The target was a DUF4926 domain-containing protein, or possibly one domain of it, with this sequence: MTLELYQDVALICDLPEYNLRAGDIATLIDFVPHPRNGEEGCILEIFNAVGESLAVITVPRSKVEVLRSDEILSVRSLVKSS

The starting binder was an antibody Fv: VH: QVQLQESGPGLVKPSETLSLTCTVSGFSIKDYKLHWVRQAPGKGLEWLGVINYEEETEYNTPFTSRLTISVDTSKNQFSLKLSSVTAADTAVYYCARNGMGPDLHWGQGTLVTVSS VL: EIVLTQSPDFQSVTPKEKVTITCRASQSVYKILHWYQQKPDQSPKLLIKHATKLDSGIPSRFSGSGSGTDFTLTINSLEAEDAATYYCQQQLMNLVTFGQGTKLEIK

Backbone model:
Amino acid sequence: MTLELYQDVALICDLPEYNLRAGDIATLIDFVPHPRNGEEGCILEIFNAVGESLAVITVPRSKVEVLRSDEILSVRSLVKSS
Amino acid sequence: QVQLQESGPGLVKPSETLSLTCTVSGFSIKDYKLHWVRQAPGKGLEWLGVINYEEETEYNTPFTSRLTISVDTSKNQFSLKLSSVTAADTAVYYCARNGMGPDLHWGQGTLVTVSS
Amino acid sequence: EIVLTQSPDFQSVTPKEKVTITCRASQSVYKILHWYQQKPDQSPKLLIKHATKLDSGIPSRFSGSGSGTDFTLTINSLEAEDAATYYCQQQLMNLVTFGQGTKLEIK
């Protein structure tokens, strides 16, 4: 399976700086080349459960994966102690 | 409260190494991206670099040969070393962290003067 | 390197005026653009995140717009306390750049 623009993808690791966890879903908006020939980036838009945009972020391509037919989505609260 | 506090010598001689420490409270540094930013007197903000929770660094291009950012998770501190300084490195130095998305939480800043 | 160019560099303004500051990126940063306010001898303070989202506690007279390469910060009815320097910032691919700053002073 290949990553395709404007499809939902899953994070494969936690991104604590964004209050995101492995398994969280984002919409893949674009790919961007690394400015110093490192790993290609994915531009992701993060939505809450009611479809409101929370953030637009860039993560390395290796930190996202396609959704699979053997997976089911669940909800996670964004309430964070601070 | 999330707090970041810069500390280090206020005066550094030319050609020496500028060394600063950021001590943080209210969060664990291993959970965030951590930045150093500076501002020369009367000038704009200049990003120096970032270290992420995997201890990977990215440095602004002019500083790649002189700059080291590191973490000490046990002390909840991260640090800056800038080698071979000149008068052009005189600035207020800020440490900062990302929040969710872009929100940088900034320290108070510390002035470092490079002078003979 | 992504260069952010602000306009104007300086503006002398009258209270209650509408003030517009622009930031242009040398390439698309999508909506990964943020605005900060910095008063003399203070750290920068986040105003607007992701081009358009007002940070918590920021007065509604501030607003942001744009995406891609062209962005605008607007102060709809300037107050005296808004005299400060304003910076745009991008963080595409973990590399951060700031605009050169726009200083607002009260006439």

The site combined a largely hydrophobic stretch of strands, including Val32, Ile43 and Val56, with a loop carrying His34, Pro35 and Arg36 and a helical patch at Pro16, Glu17 and Tyr18. The light chain covered the strands and much of the loop, while the heavy chain reached the helical patch and Arg36.

Binder residues here carry H: or L: for the heavy or light chain, target residues have no prefix, and numbering runs sequentially along each chain. Every structure and every effect on binding was a computer model's prediction, not a measurement. Each round mutated the best design so far, the incumbent, and was judged against it.

Round one made L:Leu92Ile in CDR-L3, where the leucine only grazed Ile43 and Thr58. The mutation was predicted to be advantageous and joined the incumbent. Isoleucine settled against Val32 and Pro35, while neighbouring L:Met93 gained a backbone hydrogen bond to Thr58 and contact with Val59 and Pro60, although H:Met100 left Leu54. Branching closer to the backbone probably seated this loop better.

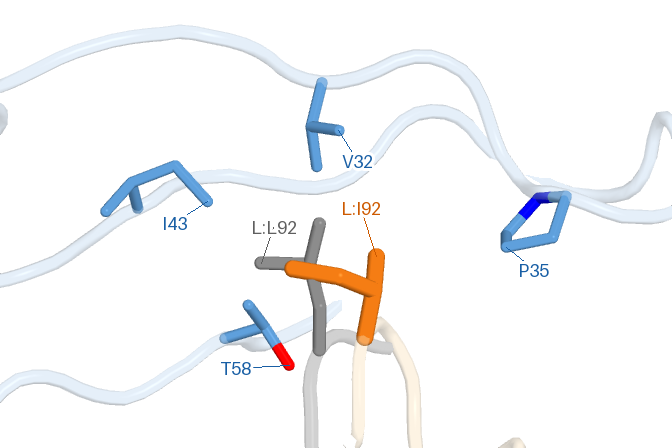
L:Leu92Ile is shown with the old side chain in gray, the new one in orange, and target residues Val32, Pro35, Ile43 and Thr58 in blue. In every panel, a dashed line is a polar contact in that particular model; a bond that most other predictions lack is treated as absent in the text.

Round two tried H:Gly99Tyr in CDR-H3, at a glycine with no lasting target contact. This was predicted to be damaging. The tyrosine lay against Leu15 and Pro16 and made a backbone hydrogen bond to Glu17, but H:Asp103 now sat near that same acid, and L:Ile92 lost Val32. Charge repulsion and disturbed packing may have outweighed the gains.

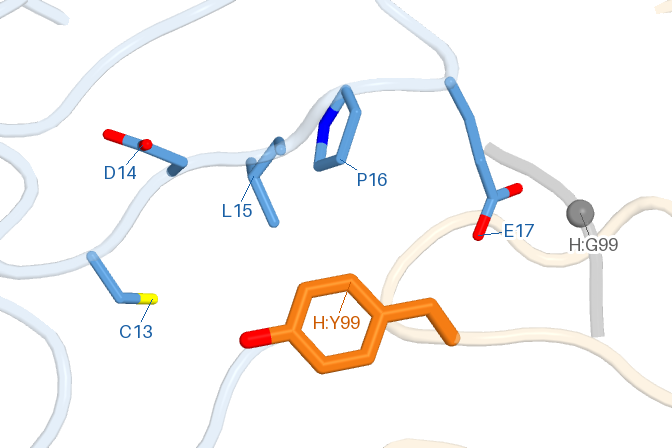
H:Gly99Tyr appears beside Leu15, Pro16 and Glu17, with the old binder overlaid on the new pose.

Round three paired H:Tyr53Asn in CDR-H2 with L:Asn94His in CDR-L3. The tyrosine had rested on Pro16 and Glu17, and the asparagine had brushed Thr58. Together they were predicted to be damaging. L:His94 hydrogen-bonded to Tyr18, but H:Asn53 scarcely reached Glu17, and L:His50 lost its bond to the Val56 backbone. Either mutation could have been responsible.

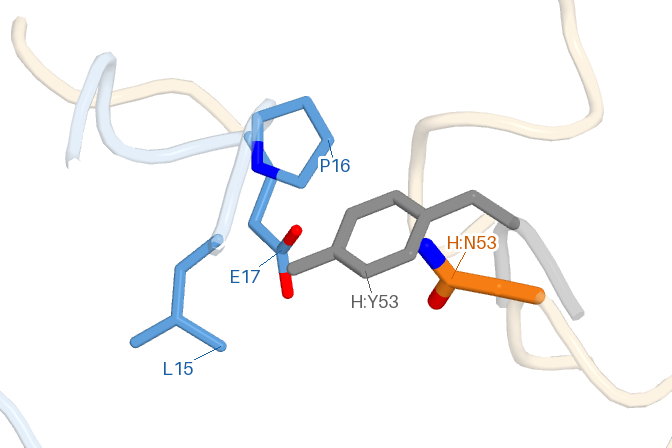
H:Tyr53Asn is shown with Leu15, Pro16 and Glu17.

In round four, L:Leu95Glu replaced a CDR-L3 leucine lying against Pro35 and Arg36. It was predicted to be tolerated, and the incumbent stayed. Glutamate kept both contacts and formed a salt bridge with Arg36, while H:Glu58 lost its own. One acidic partner had apparently just replaced another.

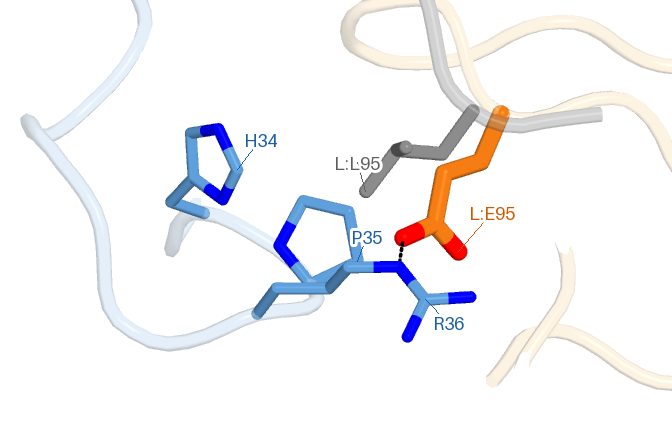
L:Leu95Glu is drawn beside His34, Pro35 and Arg36.

Round five changed the same leucine on Pro35 and Arg36 through L:Leu95Asn. The predicted effect was severely damaging. Asparagine held only Pro35. Although H:Asn60 gained a hydrogen bond to Arg36, H:Tyr59 lost its backbone bond there, and L:His50 lost its bond to Val56. A short polar side chain seemed unable to support the arginine as leucine or glutamate had.

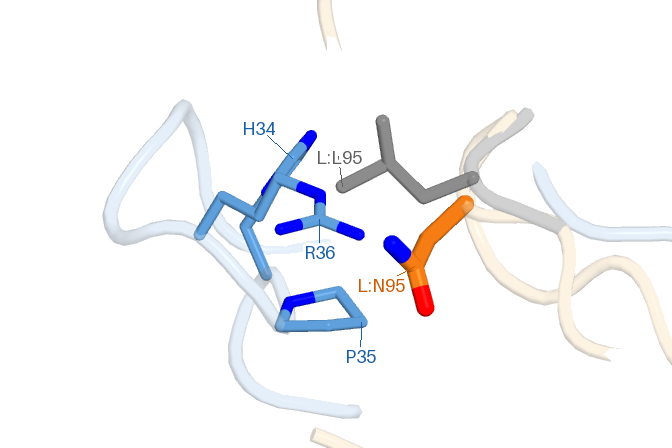
L:Leu95Asn is drawn beside His34, Pro35 and Arg36.

Round six introduced H:Gly101Val at another CDR-H3 glycine without a consistent target partner. Valine was predicted to be tolerated but was not kept. It only skimmed Val56, suggesting room for a side chain but little for it to grip.

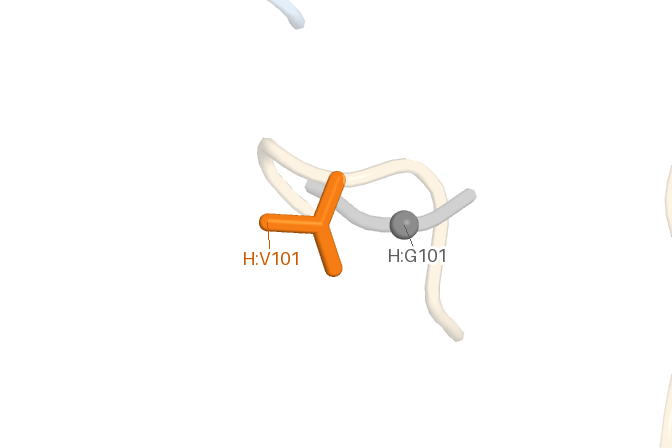
H:Gly101Val is shown with no target residue near enough to draw.

Round seven made L:Tyr30Gly in CDR-L1, where tyrosine had hydrogen-bonded to Asp30 and leaned on both Asp30 and Ile43. This was predicted to be advantageous, and the variant became the incumbent. Glycine itself made little contact, but L:Gln27 gained hydrogen bonds to the backbone of Pro33 and His34, and L:Lys31 reached Ile29. Some contacts with Ala55 and Val56 disappeared. Removing the ring plausibly let its neighbours settle more favorably on the target.

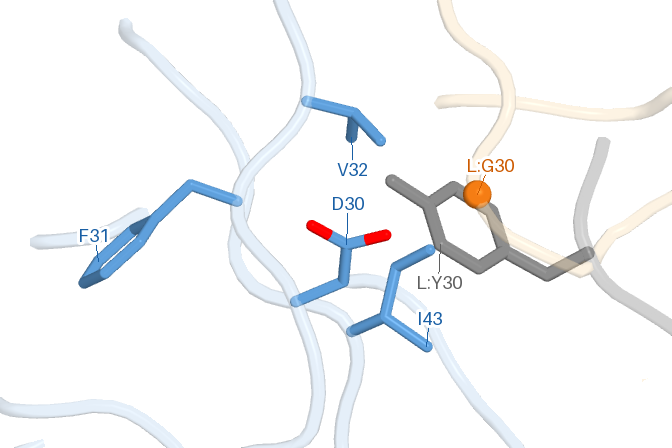
L:Tyr30Gly appears with Asp30, Phe31, Val32 and Ile43.

Round eight combined L:Gly30Lys with L:Leu95Tyr. The glycine had lightly touched Asp30, Val32 and Ile43, while the leucine had covered Pro35 and Arg36. The pair was predicted to be tolerated, leaving the incumbent in place. Lysine formed a salt bridge with Asp30 and a hydrogen bond to the Phe31 backbone, and tyrosine added His34 to the leucine's contacts. However, L:Lys31 lost Ile29 and its salt bridge with Glu45, perhaps cancelling the benefit.

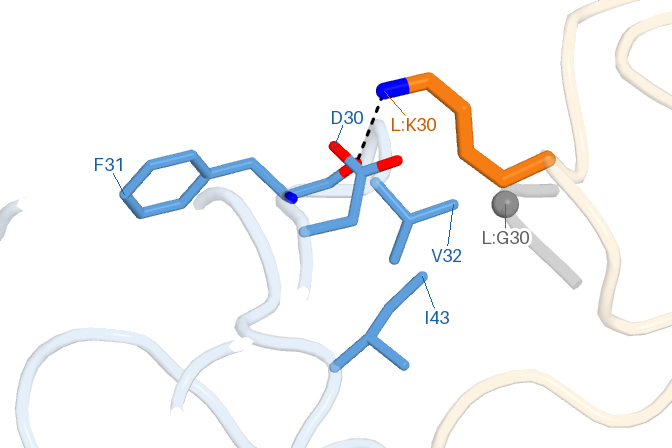
L:Gly30Lys appears with Asp30, Phe31, Val32 and Ile43.

Round nine tested L:Ile92Met, at the isoleucine seated on Val32 and Pro35. It was predicted to be highly damaging. The binder could no longer be placed reliably, so no contacts could explain the result. A long, flexible side chain may have been a poor substitute for isoleucine's compact shape.

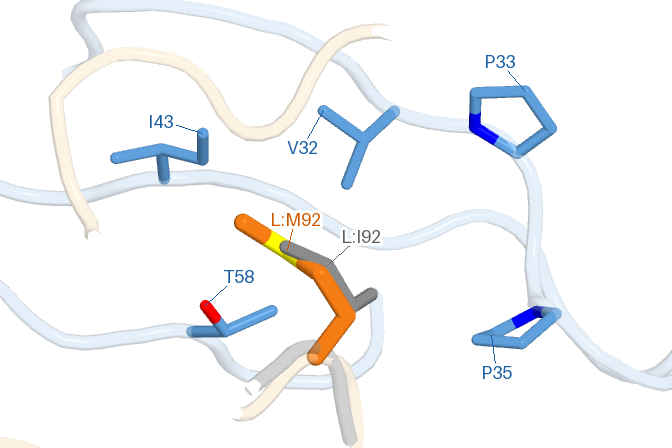
L:Ile92Met is shown among Val32, Pro35, Ile43 and Thr58.

Round ten joined L:Lys31Glu in CDR-L1 to L:Met93Phe in CDR-L3. The lysine had touched Ile29 and Val56 and paired with Glu45. The methionine had nestled among His34, Pro35, Val59 and Pro60, its backbone bonded to Thr58. The combination was predicted to be tolerated and was not adopted. Glutamate kept Ile29 but sat near the like charge of Asp30, while phenylalanine occupied much of the methionine's site. Both may have been neutral, or their effects may have offset each other.

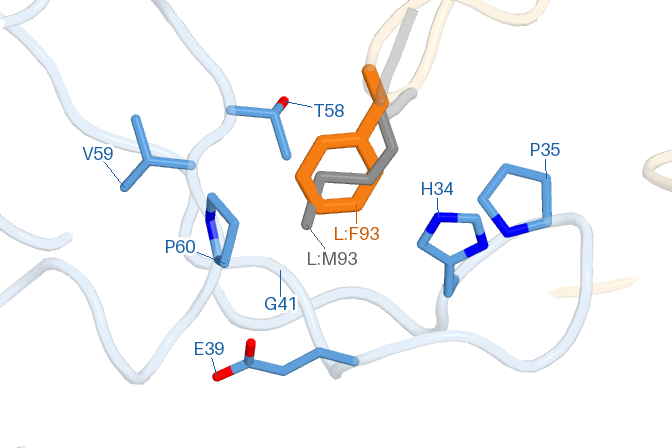
L:Met93Phe is shown among His34, Gly41, Thr58, Val59 and Pro60.

In round eleven, L:Met93Arg altered that same position between His34, Pro35, Val59 and Pro60. The prediction was strongly damaging, and no dependable binding geometry emerged. Contacts therefore offered no explanation, though burying a charge in mostly nonpolar surroundings was a plausible cost.

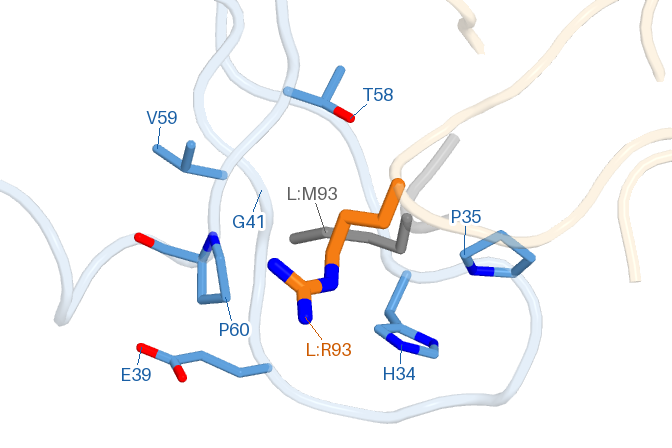
L:Met93Arg is overlaid on the earlier design's pose, near His34, Pro35, Val59 and Pro60.

Round twelve brought L:Gln91Glu and L:Met93Trp into CDR-L3. The glutamine had just reached Thr58, and the methionine had spanned from His34 to Pro60. This pair was predicted to be damaging. Glutamate found no stable partner, while tryptophan made broad contact extending to Glu39, and L:Gln27 lost its bond to His34. The large ring might have crowded the target loop, but its effect was not isolated.

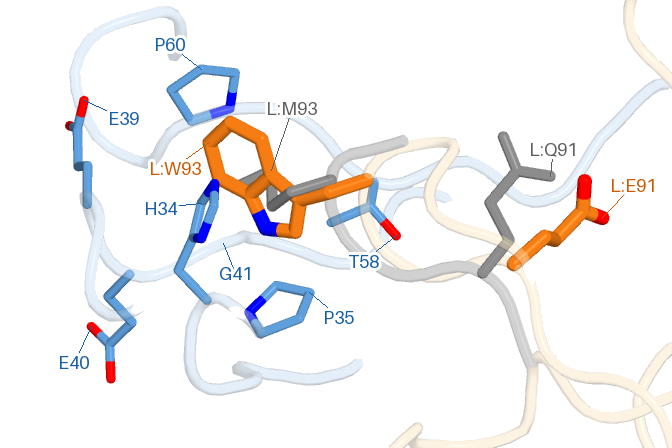
L:Met93Trp and L:Gln91Glu appear with His34, Pro35, Glu39, Thr58 and Pro60.

Round thirteen coupled H:Tyr53Ser, at the ring resting on Pro16 and Glu17, with L:Gln91Asp, at the glutamine grazing Thr58. The result was predicted to be advantageous, and both mutations entered the incumbent. Serine made only faint contact and aspartate none that lasted, yet H:Glu54 now met Pro16, and H:Met100 lay against Tyr18 and Ala55. The benefit appeared indirect and could not be assigned to either mutation alone.

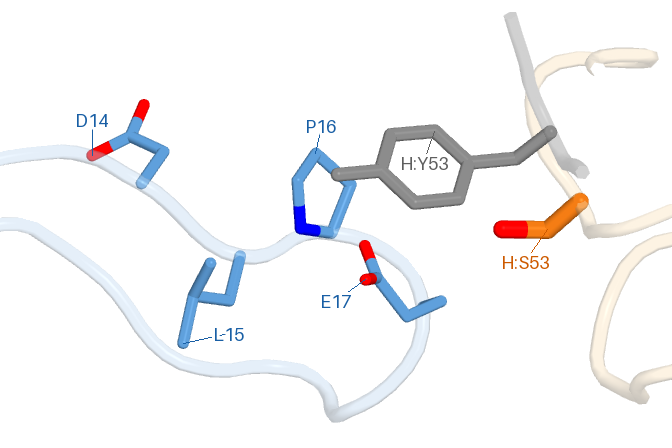
H:Tyr53Ser is drawn beside Asp14, Leu15, Pro16 and Glu17.

Round fourteen placed L:Gly30Leu where glycine had skimmed Asp30, Val32 and Ile43. Leucine was predicted to be severely damaging. It pressed against Asp30 and Ile43, while L:Gln27 lost its bond to His34, L:Lys31 left Ile29, and H:Glu54 left Pro16. As with the original tyrosine, uncharged bulk here probably obstructed the neighbours.

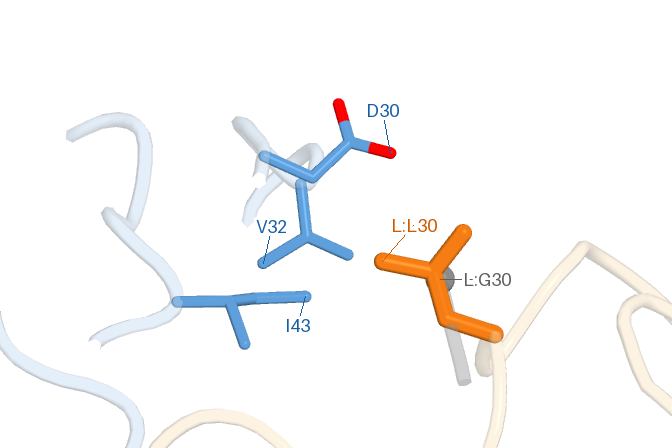
L:Gly30Leu is shown with Asp30, Val32 and Ile43.

Round fifteen made H:Tyr59Gly in CDR-H2 together with L:Leu95Ile. The tyrosine's backbone had bonded to Arg36, and the leucine had rested on Pro35 and Arg36. These were predicted to be tolerated, and the incumbent stood. All those contacts survived, presumably because the hydrogen bond needed no side chain and isoleucine offered a similar nonpolar surface.

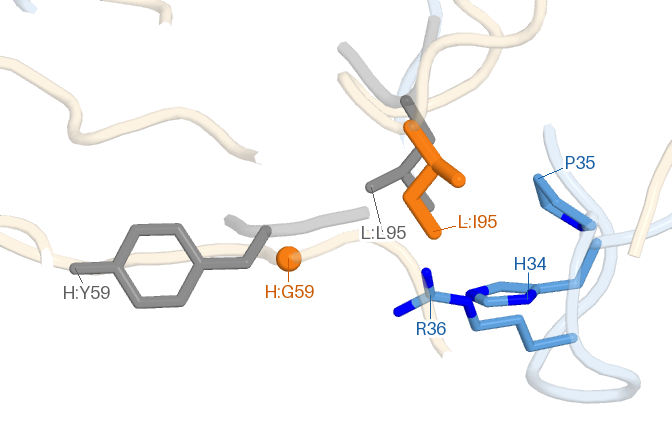
L:Leu95Ile and H:Tyr59Gly appear with His34, Pro35 and Arg36.

Round sixteen turned to CDR-H1 with H:Lys33Leu, at a lysine in marginal contact with Glu17 and Tyr18. Predicted to be tolerated, it was not carried forward. Leucine fitted against both residues and H:Ser53 bonded to Glu17, but H:Glu54 lost Pro16, in what looked like an even trade.

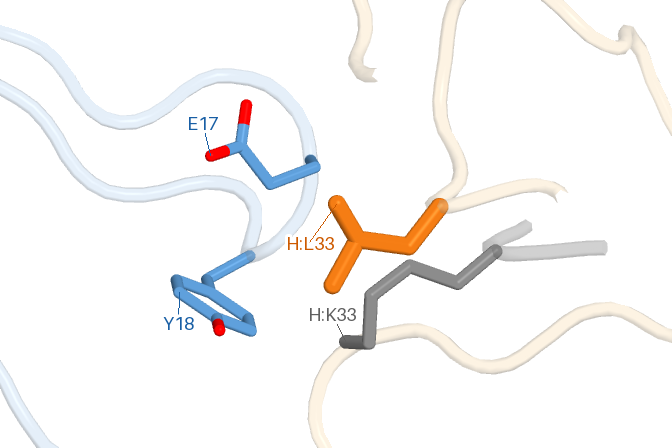
H:Lys33Leu is drawn beside Glu17 and Tyr18.

Round seventeen combined H:Lys33Gln, at that lysine near Glu17 and Tyr18, with L:Ile32Phe, at a CDR-L1 isoleucine touching Ile43. The pair was predicted to be very damaging. Glutamine met Glu17 and hydrogen-bonded to Tyr18, and phenylalanine spread across Ile43, Val56, Ile57 and Thr58. Meanwhile, L:Lys31 lost Ile29 and Val56. The ring may have displaced its neighbour, but the contacts did not clearly explain so large a loss or single out either mutation.

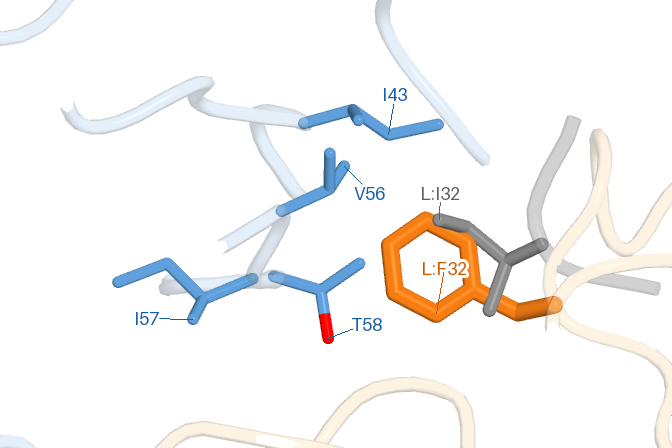
L:Ile32Phe is shown with Ile43, Val56, Ile57 and Thr58.

Round eighteen tried L:Asn94Ile, at an asparagine that by then hydrogen-bonded to Tyr18. The mutation was predicted to be tolerated, with no change of incumbent. Isoleucine merely brushed Glu17 and Tyr18, suggesting that the hydrogen bond had contributed little.

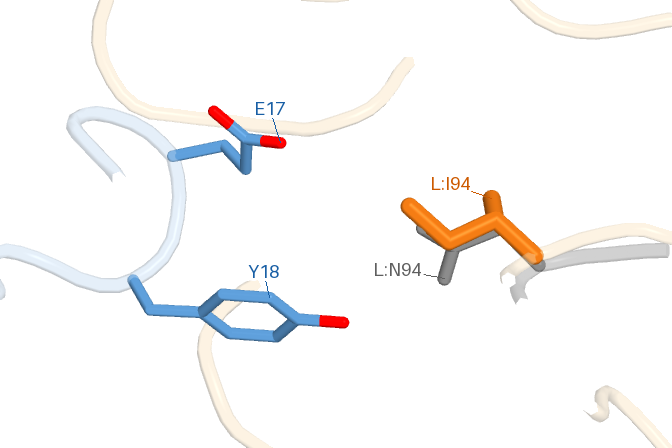
L:Asn94Ile is drawn beside Glu17 and Tyr18.

The best design overall was the one from round thirteen, carrying L:Leu92Ile, L:Tyr30Gly, H:Tyr53Ser and L:Gln91Asp. It was predicted to be far better than the start, with a confidently modelled interface.

Its sequence was: VH: QVQLQESGPGLVKPSETLSLTCTVSGFSIKDYKLHWVRQAPGKGLEWLGVINSEEETEYNTPFTSRLTISVDTSKNQFSLKLSSVTAADTAVYYCARNGMGPDLHWGQGTLVTVSS VL: EIVLTQSPDFQSVTPKEKVTITCRASQSVGKILHWYQQKPDQSPKLLIKHATKLDSGIPSRFSGSGSGTDFTLTINSLEAEDAATYYCQQDIMNLVTFGQGTKLEIK

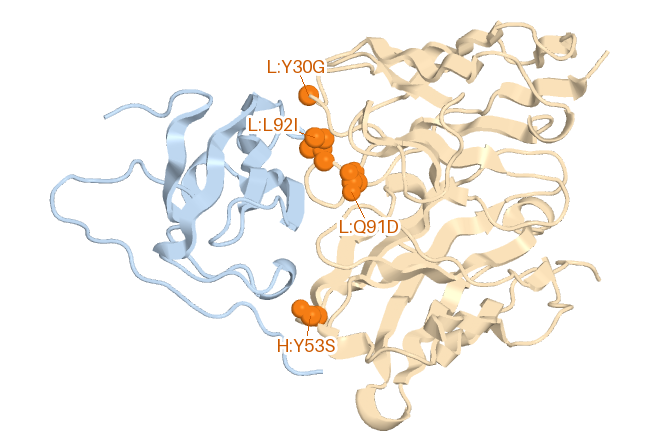
The whole final complex is shown with the target in pale blue, the binder in pale orange and the mutated side chains as orange spheres.

Taken together, the predictions favored a binder anchored by CDR-L3 around Pro35 and the adjacent strands. At L:92, isoleucine beat both leucine and methionine. L:93 suited methionine, with phenylalanine tolerated in a pair. L:95 accepted varied side chains as long as they lay against both Pro35 and Arg36, and H:Glu58 and the H:59 backbone also held that arginine. Around this core, the predictions favored glycine at L:30, apparently leaving L:Gln27 and L:Lys31 free to engage, and serine at H:53 together with aspartate at L:91.

They argued against leucine or tyrosine at L:30, methionine at L:92, arginine at L:93, asparagine at L:95 and tyrosine at H:99. Tryptophan at L:93 and phenylalanine at L:32 were also suspect, though tested only in pairs. Extra contacts from larger side chains repeatedly brought no predicted gain, and the target seemed to prefer a close hydrophobic fit at the centre with less bulk around it.